Editing a minibinder against a phasin family protein

The target is a phasin family protein from a Gammaproteobacteria bacterium.

Target sequence: MYEQLLAQLTEQSQKFAEPVSEITSLTVDYIEKLSQFQVNAVKSYTDLGMDQLKNAADIKDAESLQAFIKKQTEVASSVSKKIAEDAQTLAKMGEVFANDVQALAQKDLARLSEMTAPFLTAAQG

Starting binder: DDDDDDDIEDLIRRIRKVGSRLIRIARENGDDDLVPKVVDIMKGLLGLPPIIASFIRLRRSLR

Predicted structure:
């Protein structure tokens, strides 16, 4: 009696713990991807700034300054494109995570319906 | 995290120092038409530190 009750309570505890574990794992995976993207983005934008400072360090006269200025339209276009792409990547990561959470919630609602149906039948009986 | 803020301020300081030097070159060579172009370029570069700071703040919220 007592041992069977403990086994049943343990089994039910594990079934309720499974949705928490699933969402925890999904969230950890998302945070890992977002953290890696953050590290790469910090490095990329820092390198861009440092590369421009390095290029500017070689400028010693008006002629080399004019050459640097001429190139800057291309650099500005490339940087603007990178900013837009990174913003879109962040938005996509958030969208994918939100969709994955919703899909998991739908799966867990179906599971909960299956778990509660016997109790509802018994209560009606 | 204080170290990240110091790195960003160092980048800003370096950008301003380079900008001042390029403006001086433009003026010393008697080409004042280049000064506004250098200013525009430096304004563009000064857009990078806030972007870097935004990504660093993202990491802080993930911890």
């Amino acid at each position: 009696m007592y041992e069977q009750l403990l086994a049943q309570l343990t089994e039910q505890s594990q079934k309720f713990a499974e949705p928490v574990s699933e969402i925890t794992s999904l969230t950890v995976d998302y945070i890992e991807k977002l953290s890696q993207f953050q590290v790469n983005a910090v490095k990329s934008y820092t390198d861009l700034g440092m590369d421009q400072l390095k290029n500017a360090a070689d400028i010693k006269d008006a002629e080399s300054l004019q050459a640097f200025i001429k190139k800057q339209t291309e650099v500005a276009s490339s940087v603007s494109k990178k900013i837009a792409e990174d913003a879109q990547t962040l938005a996509k990561m958030g969208e994918v995570f939100a969709n994955d959470v919703q899909a998991l919630a739908q799966k867990d609602l179906a599971r909960l319906s299956e778990m509660t149906a016997p109790f509802l039948t018994a209560a009606q009986g | 995290d204080d170290d990240d803020d110091d790195d960003i301020e160092d980048l800003i300081r370096r950008i301003r120092k380079v900008g001042s030097r390029l403006i001086r070159i433009a003026r010393e060579n008697g080409d004042d038409d280049l000064v506004p172009k250098v200013v525009d370029i430096m304004k563009g570069l000064l857009g990078l530190p806030p972007i870097i700071a935004s990504f660093i703040r993202l990491r802080r919220s993930l911890r």

All structures and effects of edits described here are inferred from computational predictions, not measured.

Design 1. The starting binder receives p.Arg14Met + p.Ile52Val + p.Phe55Tyr + p.Arg59Lys. Arg14 touches target Leu53, Ile52 target Tyr45 and Thr46, and Arg59 target Gln38, while Phe55 sits among target Phe37, Gln38, Ala41, Tyr45 and Leu90. With these edits, the complex is predicted to be about as stable as before. Met14 keeps its contact, Val52 only grazes target Thr46, Lys59 lets go, and Tyr55 shifts to target Val42 and Lys43. New contacts from binder Val18 and Ile25 may offset the losses. The starting binder remains the parent sequence.

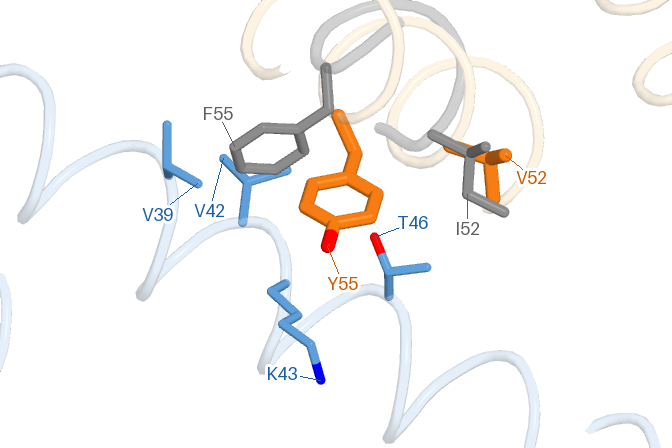
Binder p.Phe55Tyr + p.Ile52Val near target Val42, Lys43 and Thr46, with the old binder laid onto the new pose (old side chains gray, new ones orange, target residues blue). In every panel, a dashed line is a polar contact in that particular model; only those that persist from model to model count as bonds in the text.

Design 2. Next is p.Leu22Ile + p.Ile41Gly + p.Leu45His + p.Phe55Trp. Besides Phe55, this replaces the residues touching target Ile59 and Leu65 (Leu22), Phe68, Ile69 and Gln72 (Ile41), and Gln52 (Leu45). The prediction: a far worse binder, with no reliable placement on the target. Glycine removes a hydrophobic side chain and tends to destabilize helices, so it is one plausible cause among four.

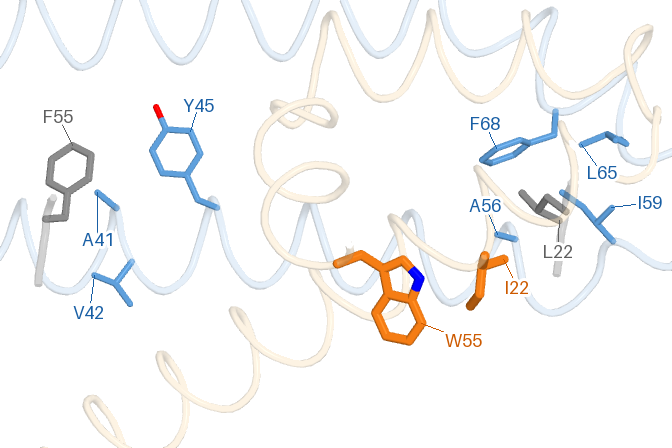
Binder p.Phe55Trp + p.Leu22Ile, laid onto the parent's pose, near target Tyr45, Ile59 and Leu65.

Design 3. In p.Leu22Phe + p.Asn29Ala + p.Phe55Leu, Leu22 and Phe55 change again, along with Asn29, which rests against target Ala62. The set has a roughly neutral influence on predicted binding. Phe22 adds target Ala56 and Phe68 to the leucine's contacts, and Ala29 hardly reaches target Ala62. Leu55 keeps a backbone hydrogen bond to target Gln38 and gains Val42, but loses Phe37 and Leu90. Both larger sites seem to accept another sizeable hydrophobic residue. The parent sequence is unchanged.

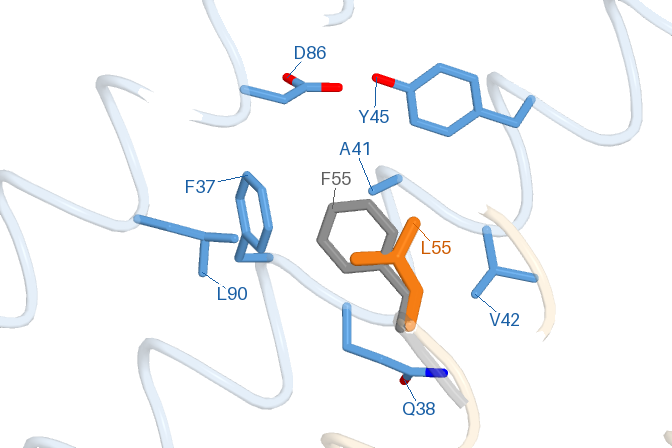
Binder p.Phe55Leu among target Phe37, Gln38, Ala41, Val42, Tyr45 and Leu90.

Design 4. The edits are p.Arg21Lys + p.Leu22Val + p.Leu58Val + p.Arg59Lys. Arg21 hydrogen-bonds to the target backbone at Ala56 and Ile59, beside Leu22's site, while Leu58 and Arg59 touch target Leu34 and Gln38. Assuming the binder acquires all four, the complex is expected to be much less stable. No trustworthy pose emerges. Valine has less reach than leucine and suits helices less well, which may matter more than Lys59, already tolerated in design 1.

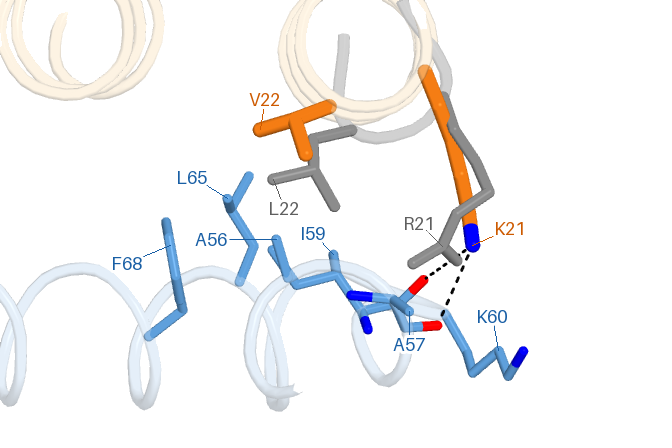
Binder p.Leu22Val + p.Arg21Lys near target Ala56, Ile59, Leu65 and Phe68.

Design 5. Now take p.Asn29Ala + p.Gly44Phe + p.Leu48Ile. Asn29 contacts target Ala62, Gly44 has no consistent partner, and binder Leu48 meets the target's own Leu48. The modelled result: a better binder. Phe44 reaches target Ala76 and Val79, Ile48 lies against target Tyr45, and Ala29 only brushes target Ala62. Covering unused hydrophobic surface while replacing a helical glycine is the likeliest explanation, though no design isolates it. This becomes the parent sequence.

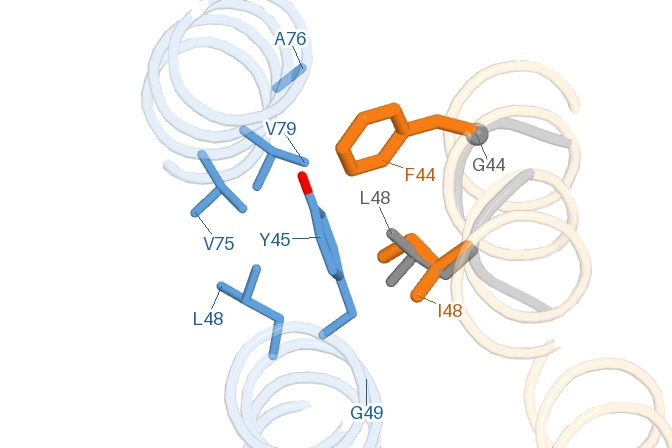
Binder p.Leu48Ile + p.Gly44Phe near target Tyr45, Leu48, Ala76 and Val79.

Design 6. The parent sequence receives p.Ile15Val + p.Leu22Arg + p.Ile48Leu + p.Ile56Val. Ile15 skims target Leu53 and Ile56 skims target Gln38 and Val42, while Leu22 sits against target Ile59 and Leu65, and Ile48 against Tyr45. These edits strongly disfavor predicted binding, and the binder's position becomes uncertain. Arg22 is the main suspect, since it would put a charge into a hydrophobic patch.

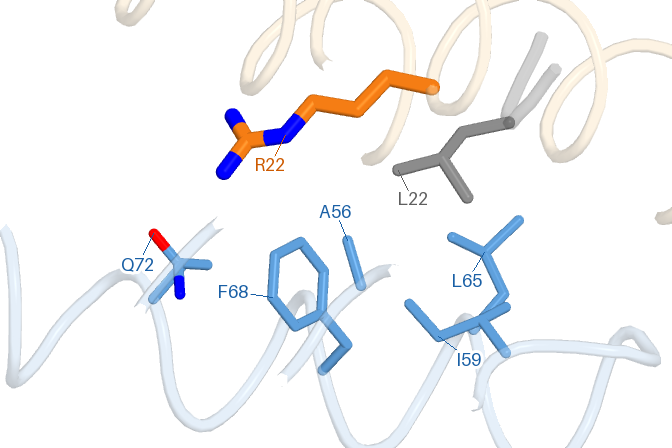
Binder p.Leu22Arg, laid onto the parent's pose, near target Ile59, Leu65 and Phe68.

Design 7. This is p.Leu11Trp + p.Leu22Gln + p.Arg59Ser. Leu11 lightly touches target Met50 and Leu53, Leu22 covers target Ile59 and Leu65, and Arg59 meets target Gln38. With these changes, the complex is predicted to be much less stable, and no dependable contacts can be read. The patch around binder position 22 may reject even an uncharged polar group, although bulky Trp11 or short Ser59 could contribute.

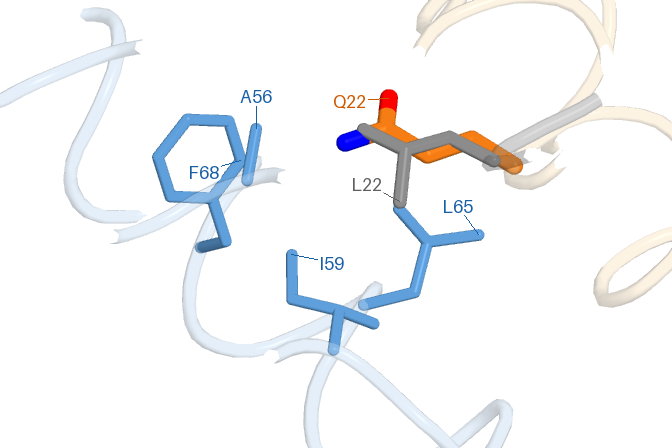
Binder p.Leu22Gln near target Ala56, Ile59, Leu65 and Phe68.

Design 8. In p.Arg14Lys + p.Ile52Val + p.Leu58Asn, the outgoing residues touch target Met50 and Leu53 (Arg14), Tyr45 and Thr46 (Ile52), and Gln38 (Leu58). The prediction: a far worse binder. Lys14 keeps only target Leu53, Val52 keeps only Tyr45, and Asn58 scarcely reaches Gln38. The backbone hydrogen bond to target Gln38 passes from binder Phe55 to Arg59. These small changes hardly explain so large a drop, especially as Val52 was tolerated in design 1.

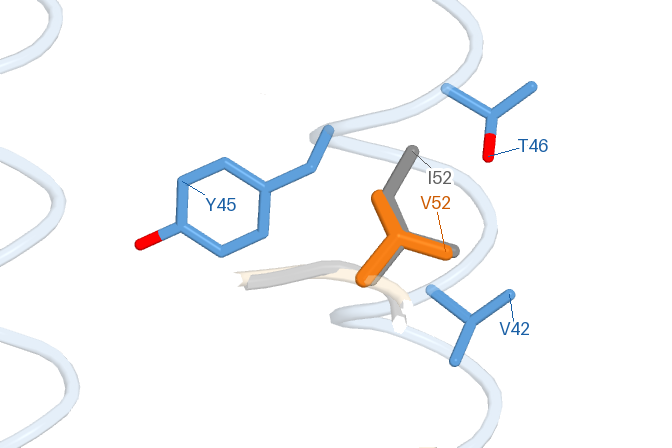
Binder p.Ile52Val beside target Val42, Tyr45 and Thr46.

Design 9. Consider p.Asp7Leu + p.Leu11Met + p.Lys37Gln + p.Ile41Val. Asp7 has no regular partner, Leu11 grazes target Met50 and Leu53, Lys37 touches target Ile69, and Ile41 meets target Phe68, Ile69 and Gln72. The combination favors binding in the prediction. Leu7 now reaches target Thr46, and flexible Met11 lies across Thr46, Gly49 and Met50. Gln37 and Val41 preserve the old contacts, and binder Phe44 adds target Val75. Wider hydrophobic coverage by the first helix probably helps, but the edits share the credit. All four carry forward in the new parent sequence.

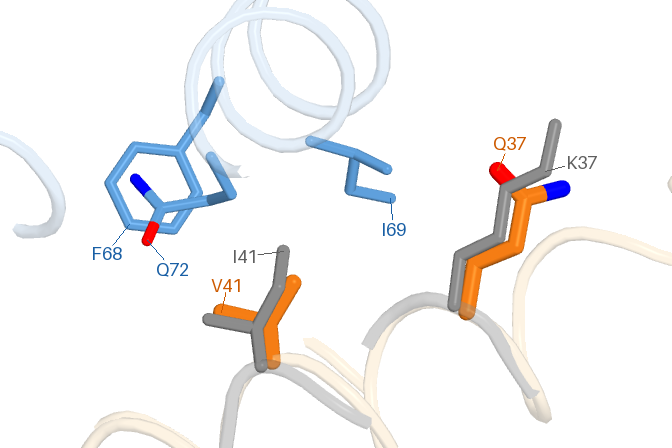
Binder p.Ile41Val + p.Lys37Gln beside target Phe68, Ile69 and Gln72.

Design 10. The edits are p.Met11Ile + p.Ala26Arg + p.Leu34Gly + p.Ile56Phe. Met11 spans target Thr46, Gly49 and Met50, and binder Leu34 touches target Gln66. Ala26 is just within reach of target Leu65, as Ile56 is of Gln38 and Val42. Assuming these substitutions, the modelled complex is much less stable and has no convincing arrangement. Gly34 may loosen the second helix, and Arg26 may crowd a spot that held only a methyl group.

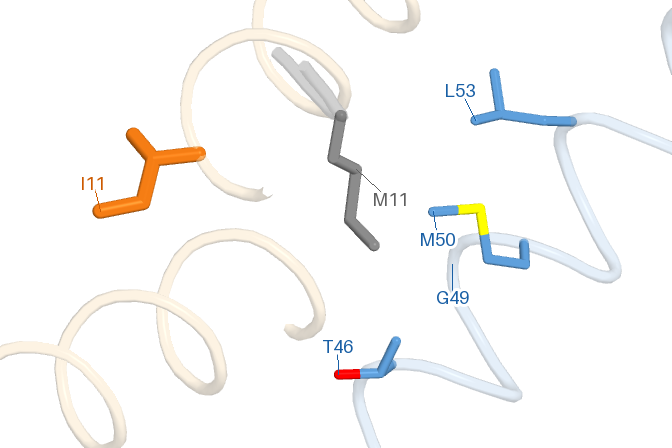
Binder p.Met11Ile, laid onto the parent's pose, near target Thr46, Gly49, Met50 and Leu53.

Design 11. Here we have p.Leu22Ile + p.Asp31Gln + p.Ile56Val + p.Arg59Leu. Leu22 now contacts target Ile59, Leu65 and Phe68, and Arg59 target Gln38. Asp31, in the loop, brushes target Gln66, and Ile56 brushes Gln38 and Val42. The computed outcome: a far worse binder. Gln31 gains target Ala62, Val56 settles on Val42, and Leu59 meets Ser35, Gln38 and Val39, taking over binder Phe55's backbone hydrogen bond. Ile22, however, loses target Phe68. Shape at position 22 may outweigh contacts added elsewhere, which would also fit design 2.

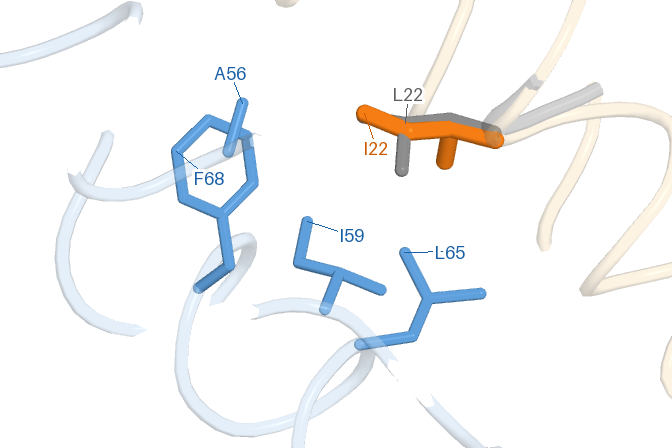
Binder p.Leu22Ile near target Ala56, Ile59, Leu65 and Phe68.

Design 12. The set p.Leu7Trp + p.Leu45Met + p.Arg59Lys + p.Leu62Tyr replaces residues touching, in order, target Thr46, Gln52, Gln38, and the Leu34 and Ser35 pair. It is predicted to disfavor binding. The first three replacements keep their partners, while Tyr62 trades target Ser35 for Ile31 and hydrogen-bonds to Gln38. Binder Met11 loses target Gly49, perhaps disturbed by Trp7 a turn away, but the contacts give no clear cause.

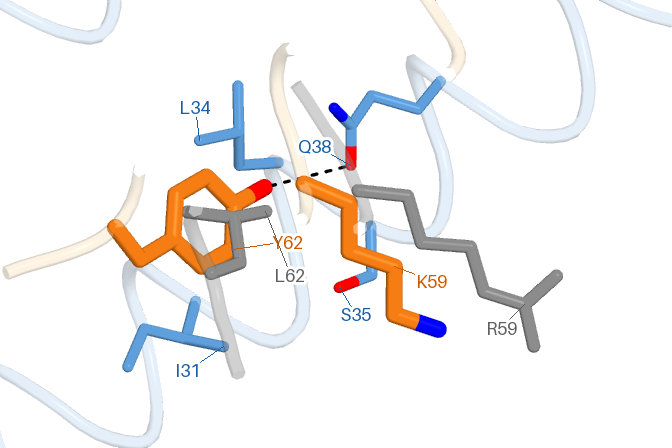
Binder p.Leu62Tyr + p.Arg59Lys near target Ile31, Leu34, Ser35 and Gln38.

Design 13. In p.Ile15Thr + p.Leu58Lys + p.Leu62Lys, Ile15 starts against target Leu53, Leu58 loosely near target Gln38 and Leu90, and Leu62 against target Leu34 and Ser35. With these edits, the complex is expected to be less stable. Thr15 retains only a faint contact, and neither lysine holds onto the target. Charged side chains probably prefer water to this largely nonpolar surface.

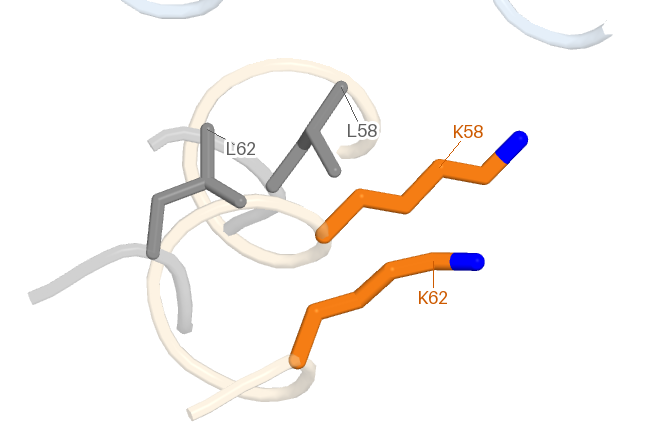
Binder p.Leu62Lys + p.Leu58Lys, with the old binder laid onto the new pose and no target residue close enough to draw.

Design 14. Next comes p.Ala29Pro + p.Leu34Phe + p.Phe44Arg + p.Arg59Ala. Ala29 skims target Ala62, binder Leu34 touches target Gln66, Phe44 covers target Val75, Ala76 and Val79, and Arg59 meets target Gln38. The prediction: a far worse binder, without a credible pose. Arg44 would put a charge on a nonpolar patch, and Pro29 could distort the end of the first helix, so there are at least two plausible causes.

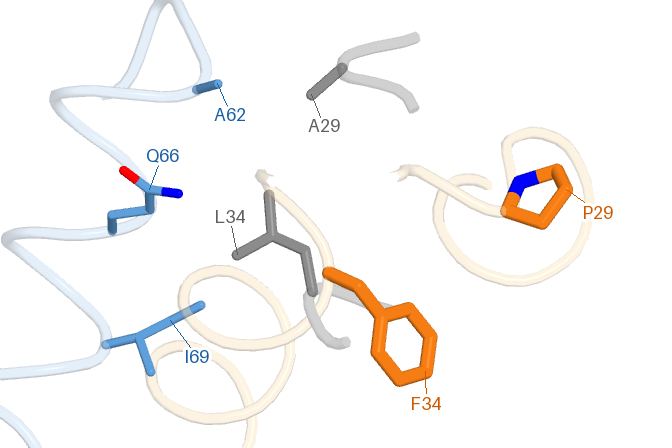
Binder p.Leu34Phe + p.Ala29Pro, laid onto the parent's pose, near target Ala62, Gln66 and Ile69.

Design 15. The edits are p.Val18Phe + p.Ala29Met + p.Ile48His + p.Leu62Trp. Val18 touches target Leu53, Ala29 grazes Ala62, Ile48 meets Tyr45 and Gly49, and Leu62 meets Leu34 and Ser35. Together the edits strongly disfavor modelled binding, leaving the placement unresolved. Every replacement is larger and His48 is also more polar, so crowding is a reasonable guess.

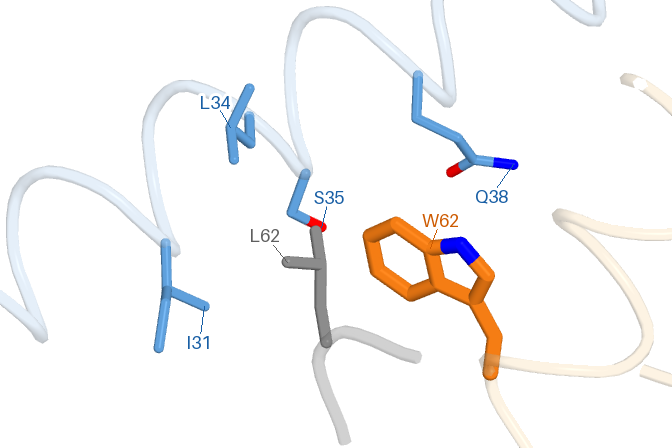
Binder p.Leu62Trp, laid onto the parent's pose, near target Ile31, Leu34, Ser35 and Gln38.

Design 16. In p.Leu7Phe + p.Asp31Gly + p.Leu45Gly, Leu7 touches target Thr46, Asp31 is marginally near target Gln66, and Leu45 lies against target Gln52. Assuming the binder acquires these, the complex is predicted to be less stable. Phe7 adds target Met50, but binder Met11 loses target Thr46 and neither glycine makes a lasting contact. As in design 12, a ring at position 7 may compete with Met11, and Gly45 may also weaken its helix.

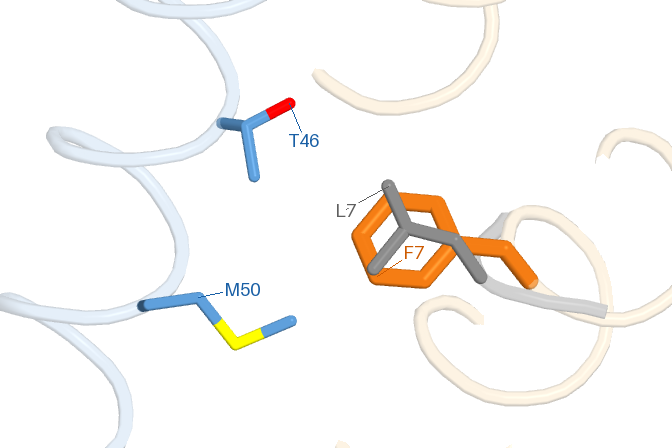
Binder p.Leu7Phe beside target Thr46 and Met50.

The best design overall is design 9, which combines p.Asp7Leu + p.Leu11Met + p.Asn29Ala + p.Lys37Gln + p.Ile41Val + p.Gly44Phe + p.Leu48Ile. Its interface is modelled with confidence, and it is predicted to bind better than the starting binder.

Its sequence: DDDDDDLIEDMIRRIRKVGSRLIRIAREAGDDDLVPQVVDVMKFLLGIPPIIASFIRLRRSLR

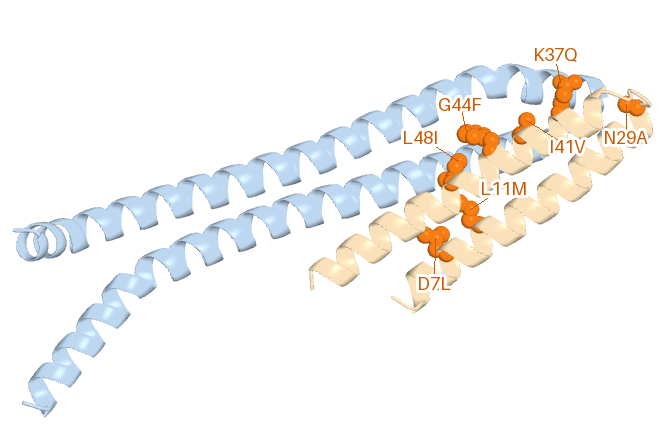
The whole final complex, with the target pale blue, the binder pale orange and the side chains that differ from the start as orange spheres.

So what does this target want? The predictions favor a long hydrophobic face across both binder helices, though edits always came in groups and single-position preferences remain inferences. On the first helix, they favor Leu7 and Met11 along target Thr46 to Met50, with Ile15 and Val18 against target Leu53 and Arg21 bonding to the target backbone. Position 22, facing target Ile59, Leu65 and Phe68, appears to need leucine or phenylalanine, as every design with Ile, Val, Gln or Arg there fared far worse.

On the second helix, they favor valine or isoleucine at 41 against target Phe68 and Ile69, and Phe44 over target Val75, Ala76 and Val79. Ile48, Ile51, Ile52 and a sizeable hydrophobic residue at 55 gather around target Tyr45, and leucines at 58 and 62 complete the face. They argue against charged or polar replacements at these nonpolar sites, new glycines or prolines in the helices, and larger rings at positions 7 and 62.